Designing a minibinder for a molybdopterin synthase sulfur carrier subunit

A phenylalanine on the target's C-terminal tail is the most distinctive residue of this site, a large aromatic ring in a run of prolines, serine and glycines. The target is the molybdopterin synthase sulfur carrier subunit from a Gammaproteobacteria bacterium, and the binder is a three-helix protein of 94 residues.

Target sequence: MIKARFFAQLAEDAGCDTLELEFKAGVTARKLLDELEPRIAAPGIDTLRHDVVLLSINQVMAEWDAELSDGDEVGFLPPFSGG

Starting binder: SELRRRREEAIALIQYILKLLRPLRELFKGSPDGRNADAWIEFFENLLRRVQGREEEEEEEEAALAKLAREAQKTAKHINDIYNEVERRRRRRQ

Predicted structure:
């Protein structure tokens, strides 16, 4: 399983603060967005796709194309709007 | 050693990120960006504790620390860009 975590405003936009997803070999955080889309509220997925979101894997900053391992926690910290 | 240097570099970058985030939190107090700044501060405070609390482990830690430092530099640049945008908007409102 992969655990997705959404922080602060992003949790509100997504409609949840955590979500569990099936692990598939070769999956990355970028690929997870396709699996998240039907599972979270539209404002949340829009932010994840179009704004500067800080991505973490197991509480360490990570790149969107890094491969995930079974049991990983993928965290998404919201962007700043500036206003 | 190179591992120690990499670790100290990562620590310094995380500390710099926190130094930038705390004033941003105050500027955004009472808004969604303030809650978002709190989440970022908590994330980096926890990361700092983990990096500071680790014993030095040789080769595998060096690559991980180098990657962390690169990501921290990108994050610091992003936060600086936010600062510049916030200052630009404040100047226009005044």
């Amino acid at each position: 399983m992969i655990k997705a975590r959404f922080f602060a405003q992003l949790a509100e936009d997504a409609g949840c603060d955590t979500l569990e997803l099936e692990f598939k070999a070769g999956v990355t955080a970028r690929k997870l967005l396709d699996e998240l889309e039907p599972r979270i509220a539209a404002p949340g997925i829009d932010t994840l796709r179009h704004d500067v979101v800080l991505l973490s894997i197991n509480q360490v900053m990570a790149e969107w194309d890094a491969e995930l391992s079974d049991g990983d926690e993928v965290g998404f910290l919201p962007p700043f709007s500036g206003g | 050693s190179e591992l120690r240097r990499r670790r100290e570099e990562a620590i310094a970058l995380i500390q710099y990120i926190l130094k930038l985030l705390r004033p941003l939190r105050e500027l955004f107090k009472g808004s969604p960006d303030g809650r978002n700044a709190d989440a970022w501060i908590e994330f980096f405070e926890n990361l700092l504790r983990r990096v500071q609390g680790r014993e030095e482990e040789e080769e595998e830690e060096e690559a991980a620390l180098a990657k962390l430092a690169r990501e921290a530099q990108k994050t610091a640049k992003h936060i600086n860009d936010i600062y510049n945008e916030v200052e630009r908007r404040r100047r226009r409102r005044q």

The binder's second helix lies across target L54, M61 and L77 and hydrogen bonds to the tail, which runs from P78 to G83. All three helices meet the phenylalanine, target F80. Each trial makes one or more swaps in the parent, meaning the best design so far. Every structure and every change in binding described here comes from computation, and none has been measured.

Problem 1. What happens when N36P and A39H in the second helix are combined with E71T in the third?

Solution. The trio is predicted to be very damaging. In the parent, binder N36 hydrogen bonds to the backbone of target Q9 and P79, A39 grazes target F7, A8 and L77, and E71 rests on target M61. The variant cannot be placed reliably. Proline removes the side-chain amide and tends to disrupt helices, making it a likely culprit, though this trial cannot separate the swaps.

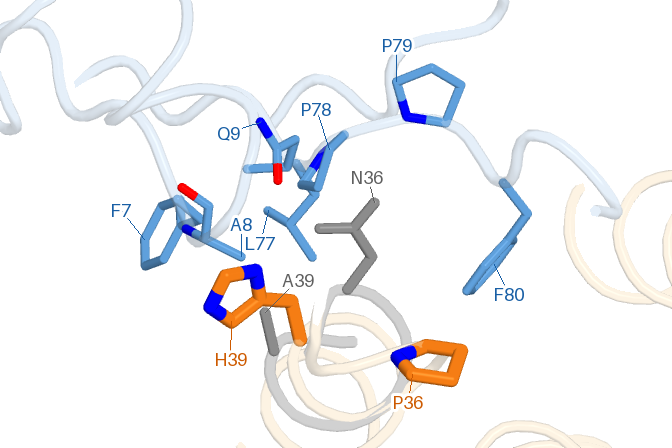
N36P and A39H near target F7, A8, Q9 and P79, with old side chains in gray, new ones in orange and target residues in blue. These views use one predicted model apiece and draw its polar contacts as dashes; a bond that most other predictions lack is treated as absent in the text.

Problem 2. How does the third helix respond to L68A, T75Q and R89Y together?

Solution. This variant underperforms badly in silico. Binder L68 leans on target M61, T75 skims target L54 and M61, and R89 hydrogen bonds to the backbone of target S81 and G82. After the swaps, no dependable binding arrangement emerges. Lost packing, crowding and a released tail could each contribute.

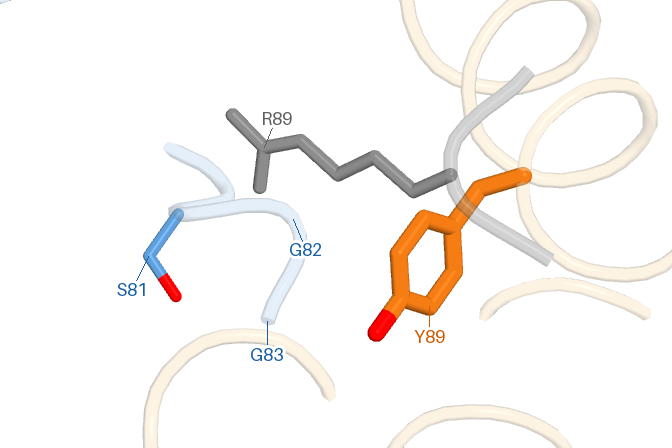
R89Y beside target S81, G82 and G83.

Problem 3. What does I82E, in the third helix, do on its own?

Solution. It is expected to reduce affinity sharply. Binder I82 lies against target F80, and with glutamate there the model of the complex becomes uncertain. A carboxylate probably pays heavily for leaving water to sit beside a nonpolar ring.

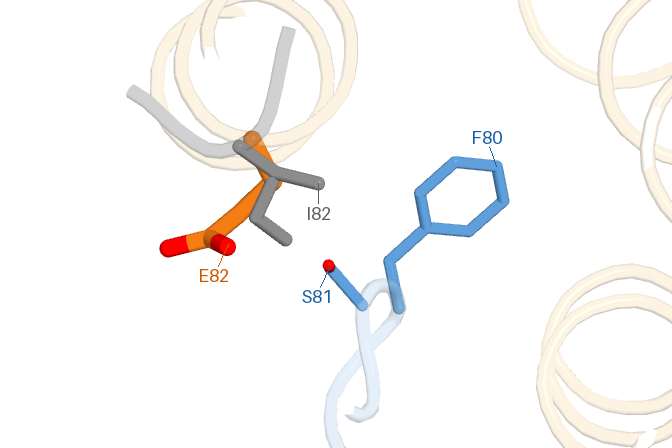
I82E with target F80 and S81.

Problem 4. N80Q lengthens an amide side chain on the binder's third helix. What follows?

Solution. The swap is predicted to be tolerated, with no real change, and the parent stays. Neither amide keeps up a contact with the target, which probably explains why the extra carbon matters so little.

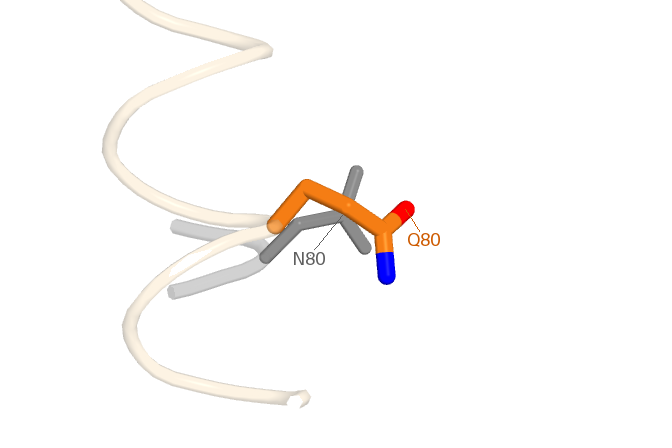
N80Q on the binder, with no target residue near enough to draw.

Problem 5. What is the effect of A39K, in the second helix?

Solution. It is expected to hurt a great deal. Binder A39 only brushes target F7, A8 and L77, yet the lysine variant has no convincing fit. Light contact need not mean spare room: alanine may suit this spot because it is small, which would also agree with the trial containing A39H.

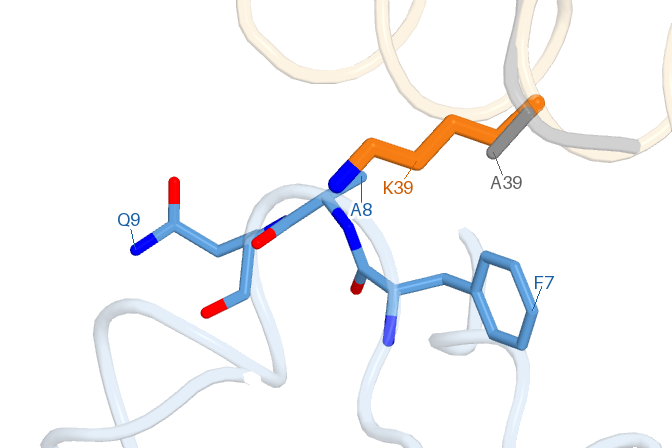
A39K next to target F7, A8 and Q9.

Problem 6. F44Y adds a hydroxyl to a ring on the second helix. How does the design fare?

Solution. It is far inferior by the score. Binder F44 nestles against target L54 and M61, whereas the tyrosine variant's position on the target is in doubt. These greasy side chains presumably offer a buried hydroxyl little room and no good hydrogen bond partner.

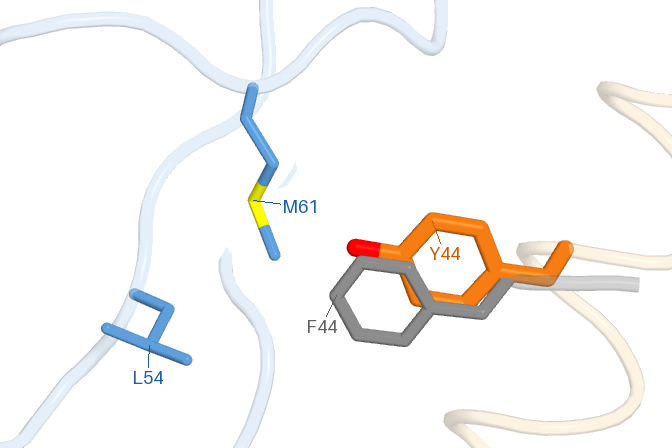
F44Y with target L54 and M61.

Problem 7. What comes of exchanging one ring for another with H78Y, in the third helix?

Solution. The swap is expected to enhance affinity greatly, and this variant becomes the parent. Histidine touches only target V52. Tyrosine keeps that contact, reaches target F80 and hydrogen bonds to its backbone, so here a hydroxyl does seem to find a partner. Elsewhere, binder L47 gains contact with target V60, and binder E71 with target A62 and E63.

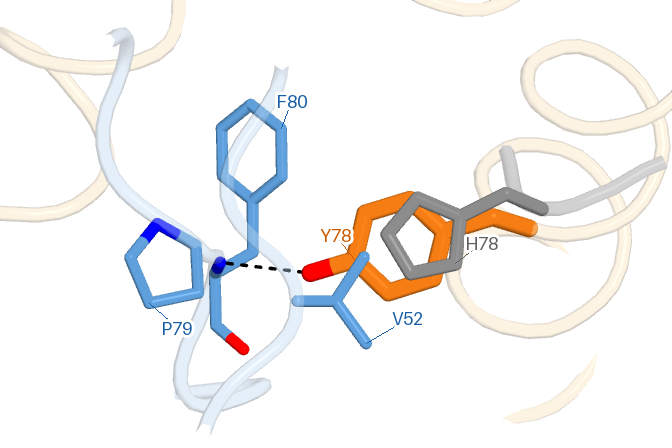
H78Y among target V52, P79 and F80.

Problem 8. With Y78 in place, what does N36E do in the second helix?

Solution. The prediction is severe damage. Binder N36 hydrogen bonds to the backbone of target Q9 and P79 while fitting against P78 and F80, and the glutamate variant yields no trustworthy complex. Glutamate is longer, charged and unable to donate a hydrogen bond, so it probably cannot stand in for the amide.

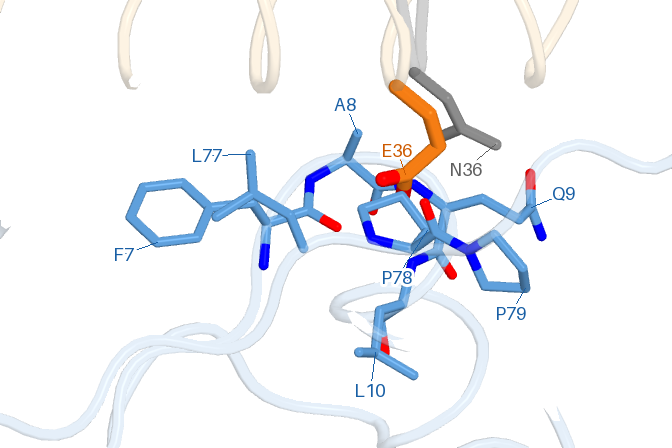
N36E near target A8, Q9, P78 and P79.

Problem 9. How does W40Y, a smaller aromatic in the middle of the second helix, compare with the parent?

Solution. The two perform about equally in silico, and the parent keeps W40. Like tryptophan, tyrosine lies against target L54, L77 and F80 and hydrogen bonds to the backbone of P78, and it also presses on that proline. Either ring apparently supplies a broad face with a hydrogen bond donor.

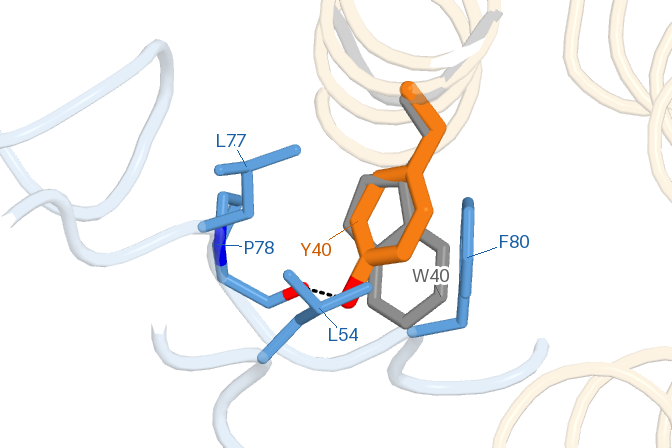
W40Y amid target L54, L77, P78 and F80.

Problem 10. What if the second helix takes R35Y, W40R and L47Y at once?

Solution. Affinity is expected to fall steeply. In the parent, binder R35 hydrogen bonds to target Q9 and forms a salt bridge with E12, W40 covers target L54, L77 and F80, and L47 meets target V60 and M61. The variant sits differently, and none of the new side chains holds a lasting contact. Placing a charge in the hydrophobic center is a plausible cause, though it is not tested alone.

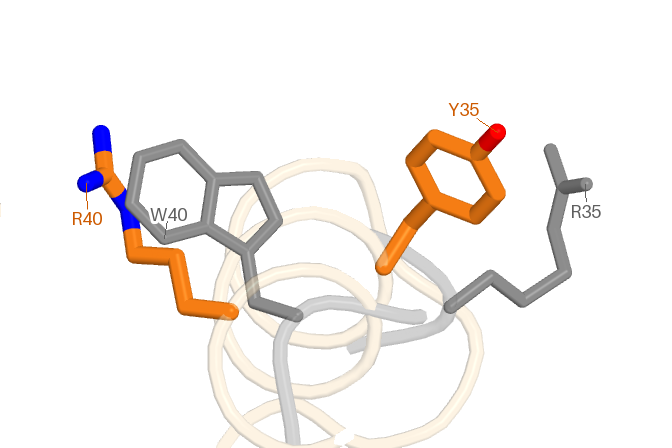
A close view of binder swaps W40R and R35Y.

Problem 11. R50I trades a charge for a branched hydrocarbon late in the second helix. What results?

Solution. The variant is superior by the score, and R50I is carried forward. Arginine hydrogen bonds to the side chain and backbone of target Q59, while isoleucine merely grazes Q59 and V60, so the local contacts do not explain the gain. Changes elsewhere might: binder N46 now hydrogen bonds to target Q59, binder R70 forms a salt bridge with target E63, and binder L68 shifts from target M61 to V60.

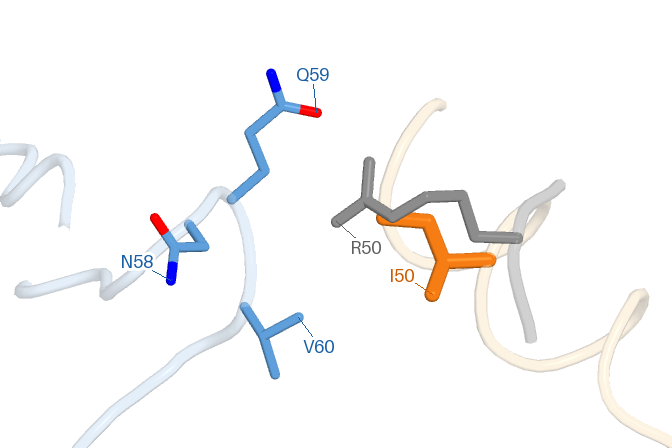
R50I beside target N58, Q59 and V60.

Problem 12. How do D33Y and R35Q, early in the second helix, fare alongside E71H in the third?

Solution. Together they underperform by a wide margin in silico. Binder D33 hydrogen bonds along target S81, G82 and G83, and of those bonds tyrosine retains only the one to G82. Binder Q35 still bonds to target Q9 but lacks the salt bridge to E12, while H71 keeps the glutamate's neighbors. Binder F28 and R89 also lose interactions with target G82, and R70 with target E63. A thinner polar network probably accounts for the drop, with no single swap isolated.

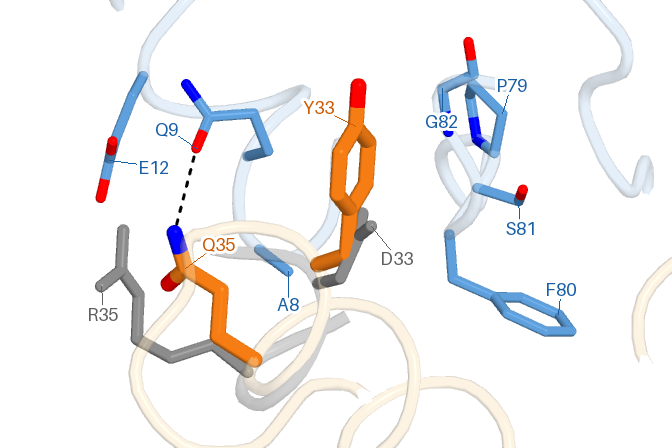
D33Y and R35Q with target Q9, E12, F80, S81 and G82.

Problem 13. Y78W enlarges a ring on the third helix. What is the outcome?

Solution. It is predicted to be highly damaging. Binder Y78 touches target V52 and F80 and bonds to the F80 backbone, but tryptophan leaves the complex unresolved. With histidine also inferior, the position seems to favor tyrosine's particular reach and hydroxyl over aromatic character alone.

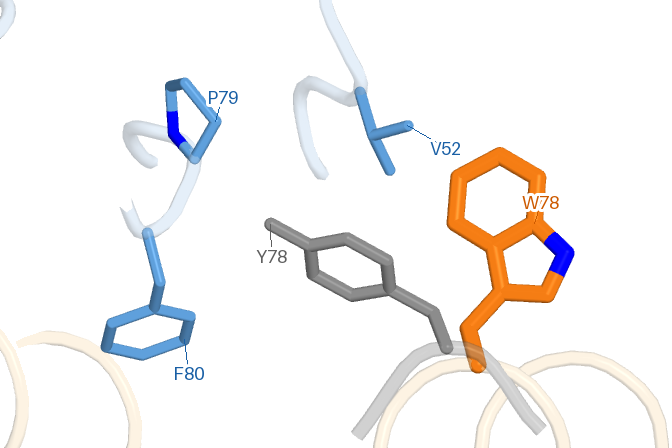
Y78W near target V52, P79 and F80.

Problem 14. What happens when I82V trims a carbon from a third-helix side chain?

Solution. Predicted affinity is essentially unchanged, and I82 stays. Valine has only a glancing contact with target F80, where isoleucine sits snugly. Set beside I82E, this suggests that staying nonpolar matters more here than exact size.

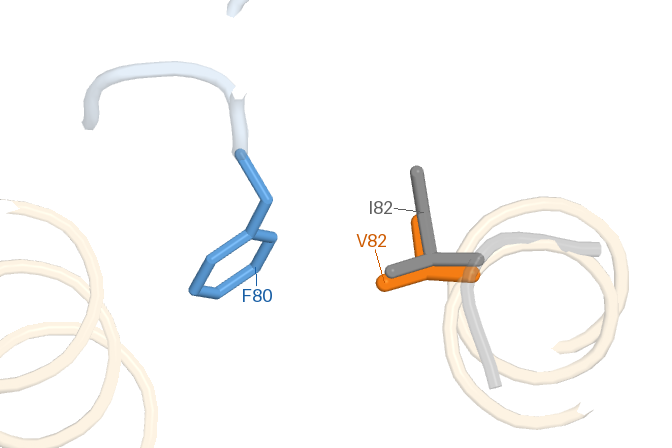
I82V next to target F80.

Problem 15. E71I removes a negative charge from the third helix. How does it compare?

Solution. It is level with the parent by the score and is not kept. Isoleucine covers target M61, A62 and E63 as glutamate does, without the like charge near E63. However, binder L68 loses target V60 and binder I79 loses target F80, which may offset any relief.

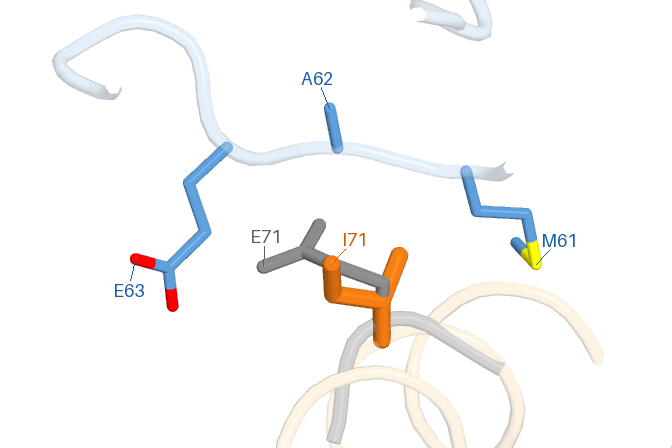
E71I alongside target M61, A62 and E63.

Problem 16. What do N36M, W40L and R54M, all in the second helix, do together?

Solution. They are expected to hurt severely. Binder N36 and W40 both hydrogen bond to the target backbone and flank target F80, while R54 hardly reaches target V60. No reliable placement is found for the variant. Methionine and leucine side chains cannot replace those bonds, a likely explanation, although the blame cannot be divided.

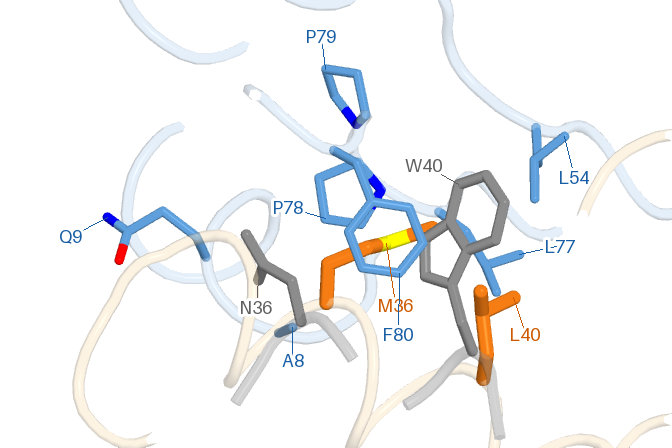
N36M and W40L among target Q9, L54, L77, P78, P79 and F80.

Problem 17. What follows from one swap in each helix, F28V, W40Y and E71L?

Solution. The combination is predicted to be advantageous and becomes the parent. Binder V28 gives up the phenylalanine's contacts with target F80 and G82, Y40 preserves the tryptophan's interactions and adds packing on target P78, and L71 covers target M61, A62 and E63 without charge repulsion. Binder L24 replaces L21 against target F80, V86 reaches target G82, and L68 returns from target V60 to M61, while R70 loses its salt bridge. W40Y alone and the similar E71I are neutral in earlier parents, so the gain may reflect joint repacking, and no one swap earns the credit.

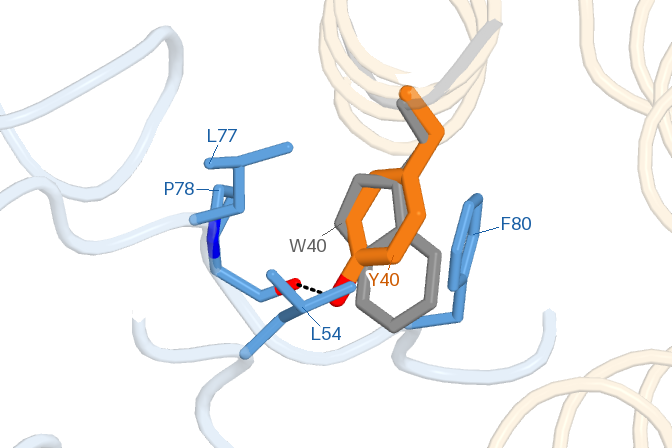
W40Y with target L54, L77, P78 and F80.

Problem 18. K67N shortens and neutralizes a side chain on the third helix. What changes?

Solution. The swap is expected neither to help nor to hurt, so K67 remains. Lysine rests against target E63, which asparagine scarcely reaches. Binder R70 regains its salt bridge with that glutamate, perhaps compensating.

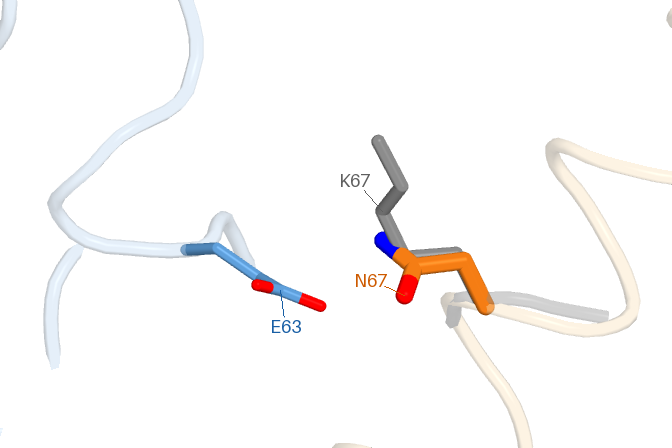
K67N beside target E63.

Problem 19. What does a longer nonpolar side chain, A37M, do in the second helix?

Solution. A large loss of affinity is predicted. Binder A37 sits directly against target F80, and the methionine variant has no credible docked arrangement. The alanine probably leaves space that the target's ring needs.

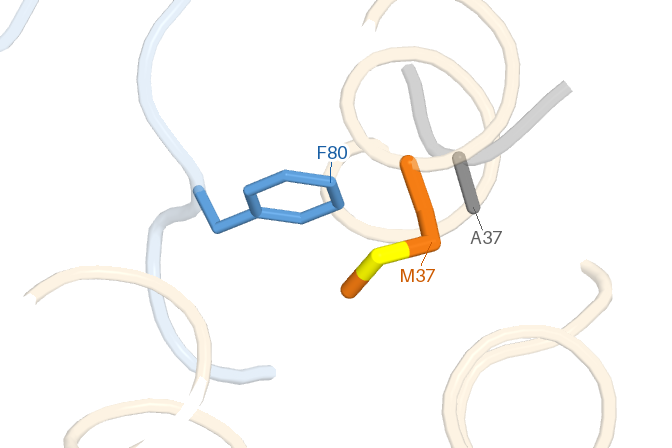
A37M next to target F80.

The best design overall comes from trial 17 and carries F28V, W40Y, R50I, E71L and H78Y. It far outperforms the starting binder in silico, and its interface is modelled with confidence.

Final binder: SELRRRREEAIALIQYILKLLRPLRELVKGSPDGRNADAYIEFFENLLRIVQGREEEEEEEEAALAKLARLAQKTAKYINDIYNEVERRRRRRQ

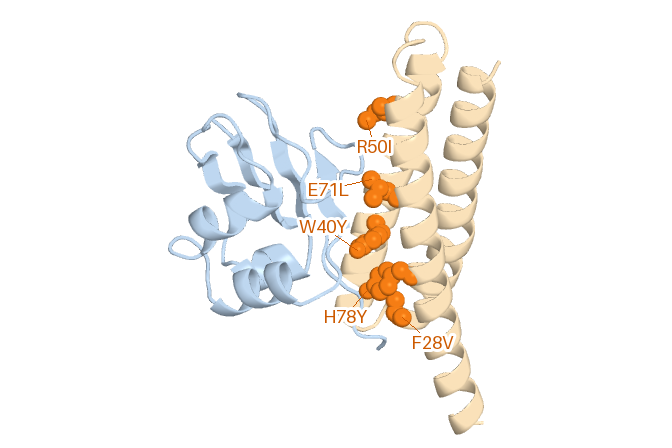
The whole final complex, with the target in pale blue, the binder in pale orange and side chains that differ from the start as orange spheres.

The predictions favor a binder that surrounds target F80 with a close-fitting, largely nonpolar pocket, here made of binder L24, A37, Y40, Y78, I79 and I82. Tyrosine at binder position 78 gives the largest predicted gain of any lone swap, apparently by combining packing with a backbone hydrogen bond. Position 40 accepts tryptophan or tyrosine, position 82 accepts isoleucine or valine, and positions 37 and 39 do best as alanine among the residues tried.

Around that pocket, the favored designs keep specific polar partners: binder D33 and R89 for the backbone of the target's tail, N36 for the backbone of target Q9 and P79, and R35 for target Q9 and E12. Of these, only N36 is tested alone. Binder F43, F44, L47, L68 and L71 give hydrophobic cover to the patch around target L54, V60 and M61. The rim appears more forgiving, with isoleucine preferred to arginine at binder position 50 and some freedom at 67 and 71.

The predictions argue against a charge beside target F80, a hydroxyl at binder position 44, long side chains at 37 or 39, tryptophan at 78, and swaps that give up hydrogen bonds to the target's tail.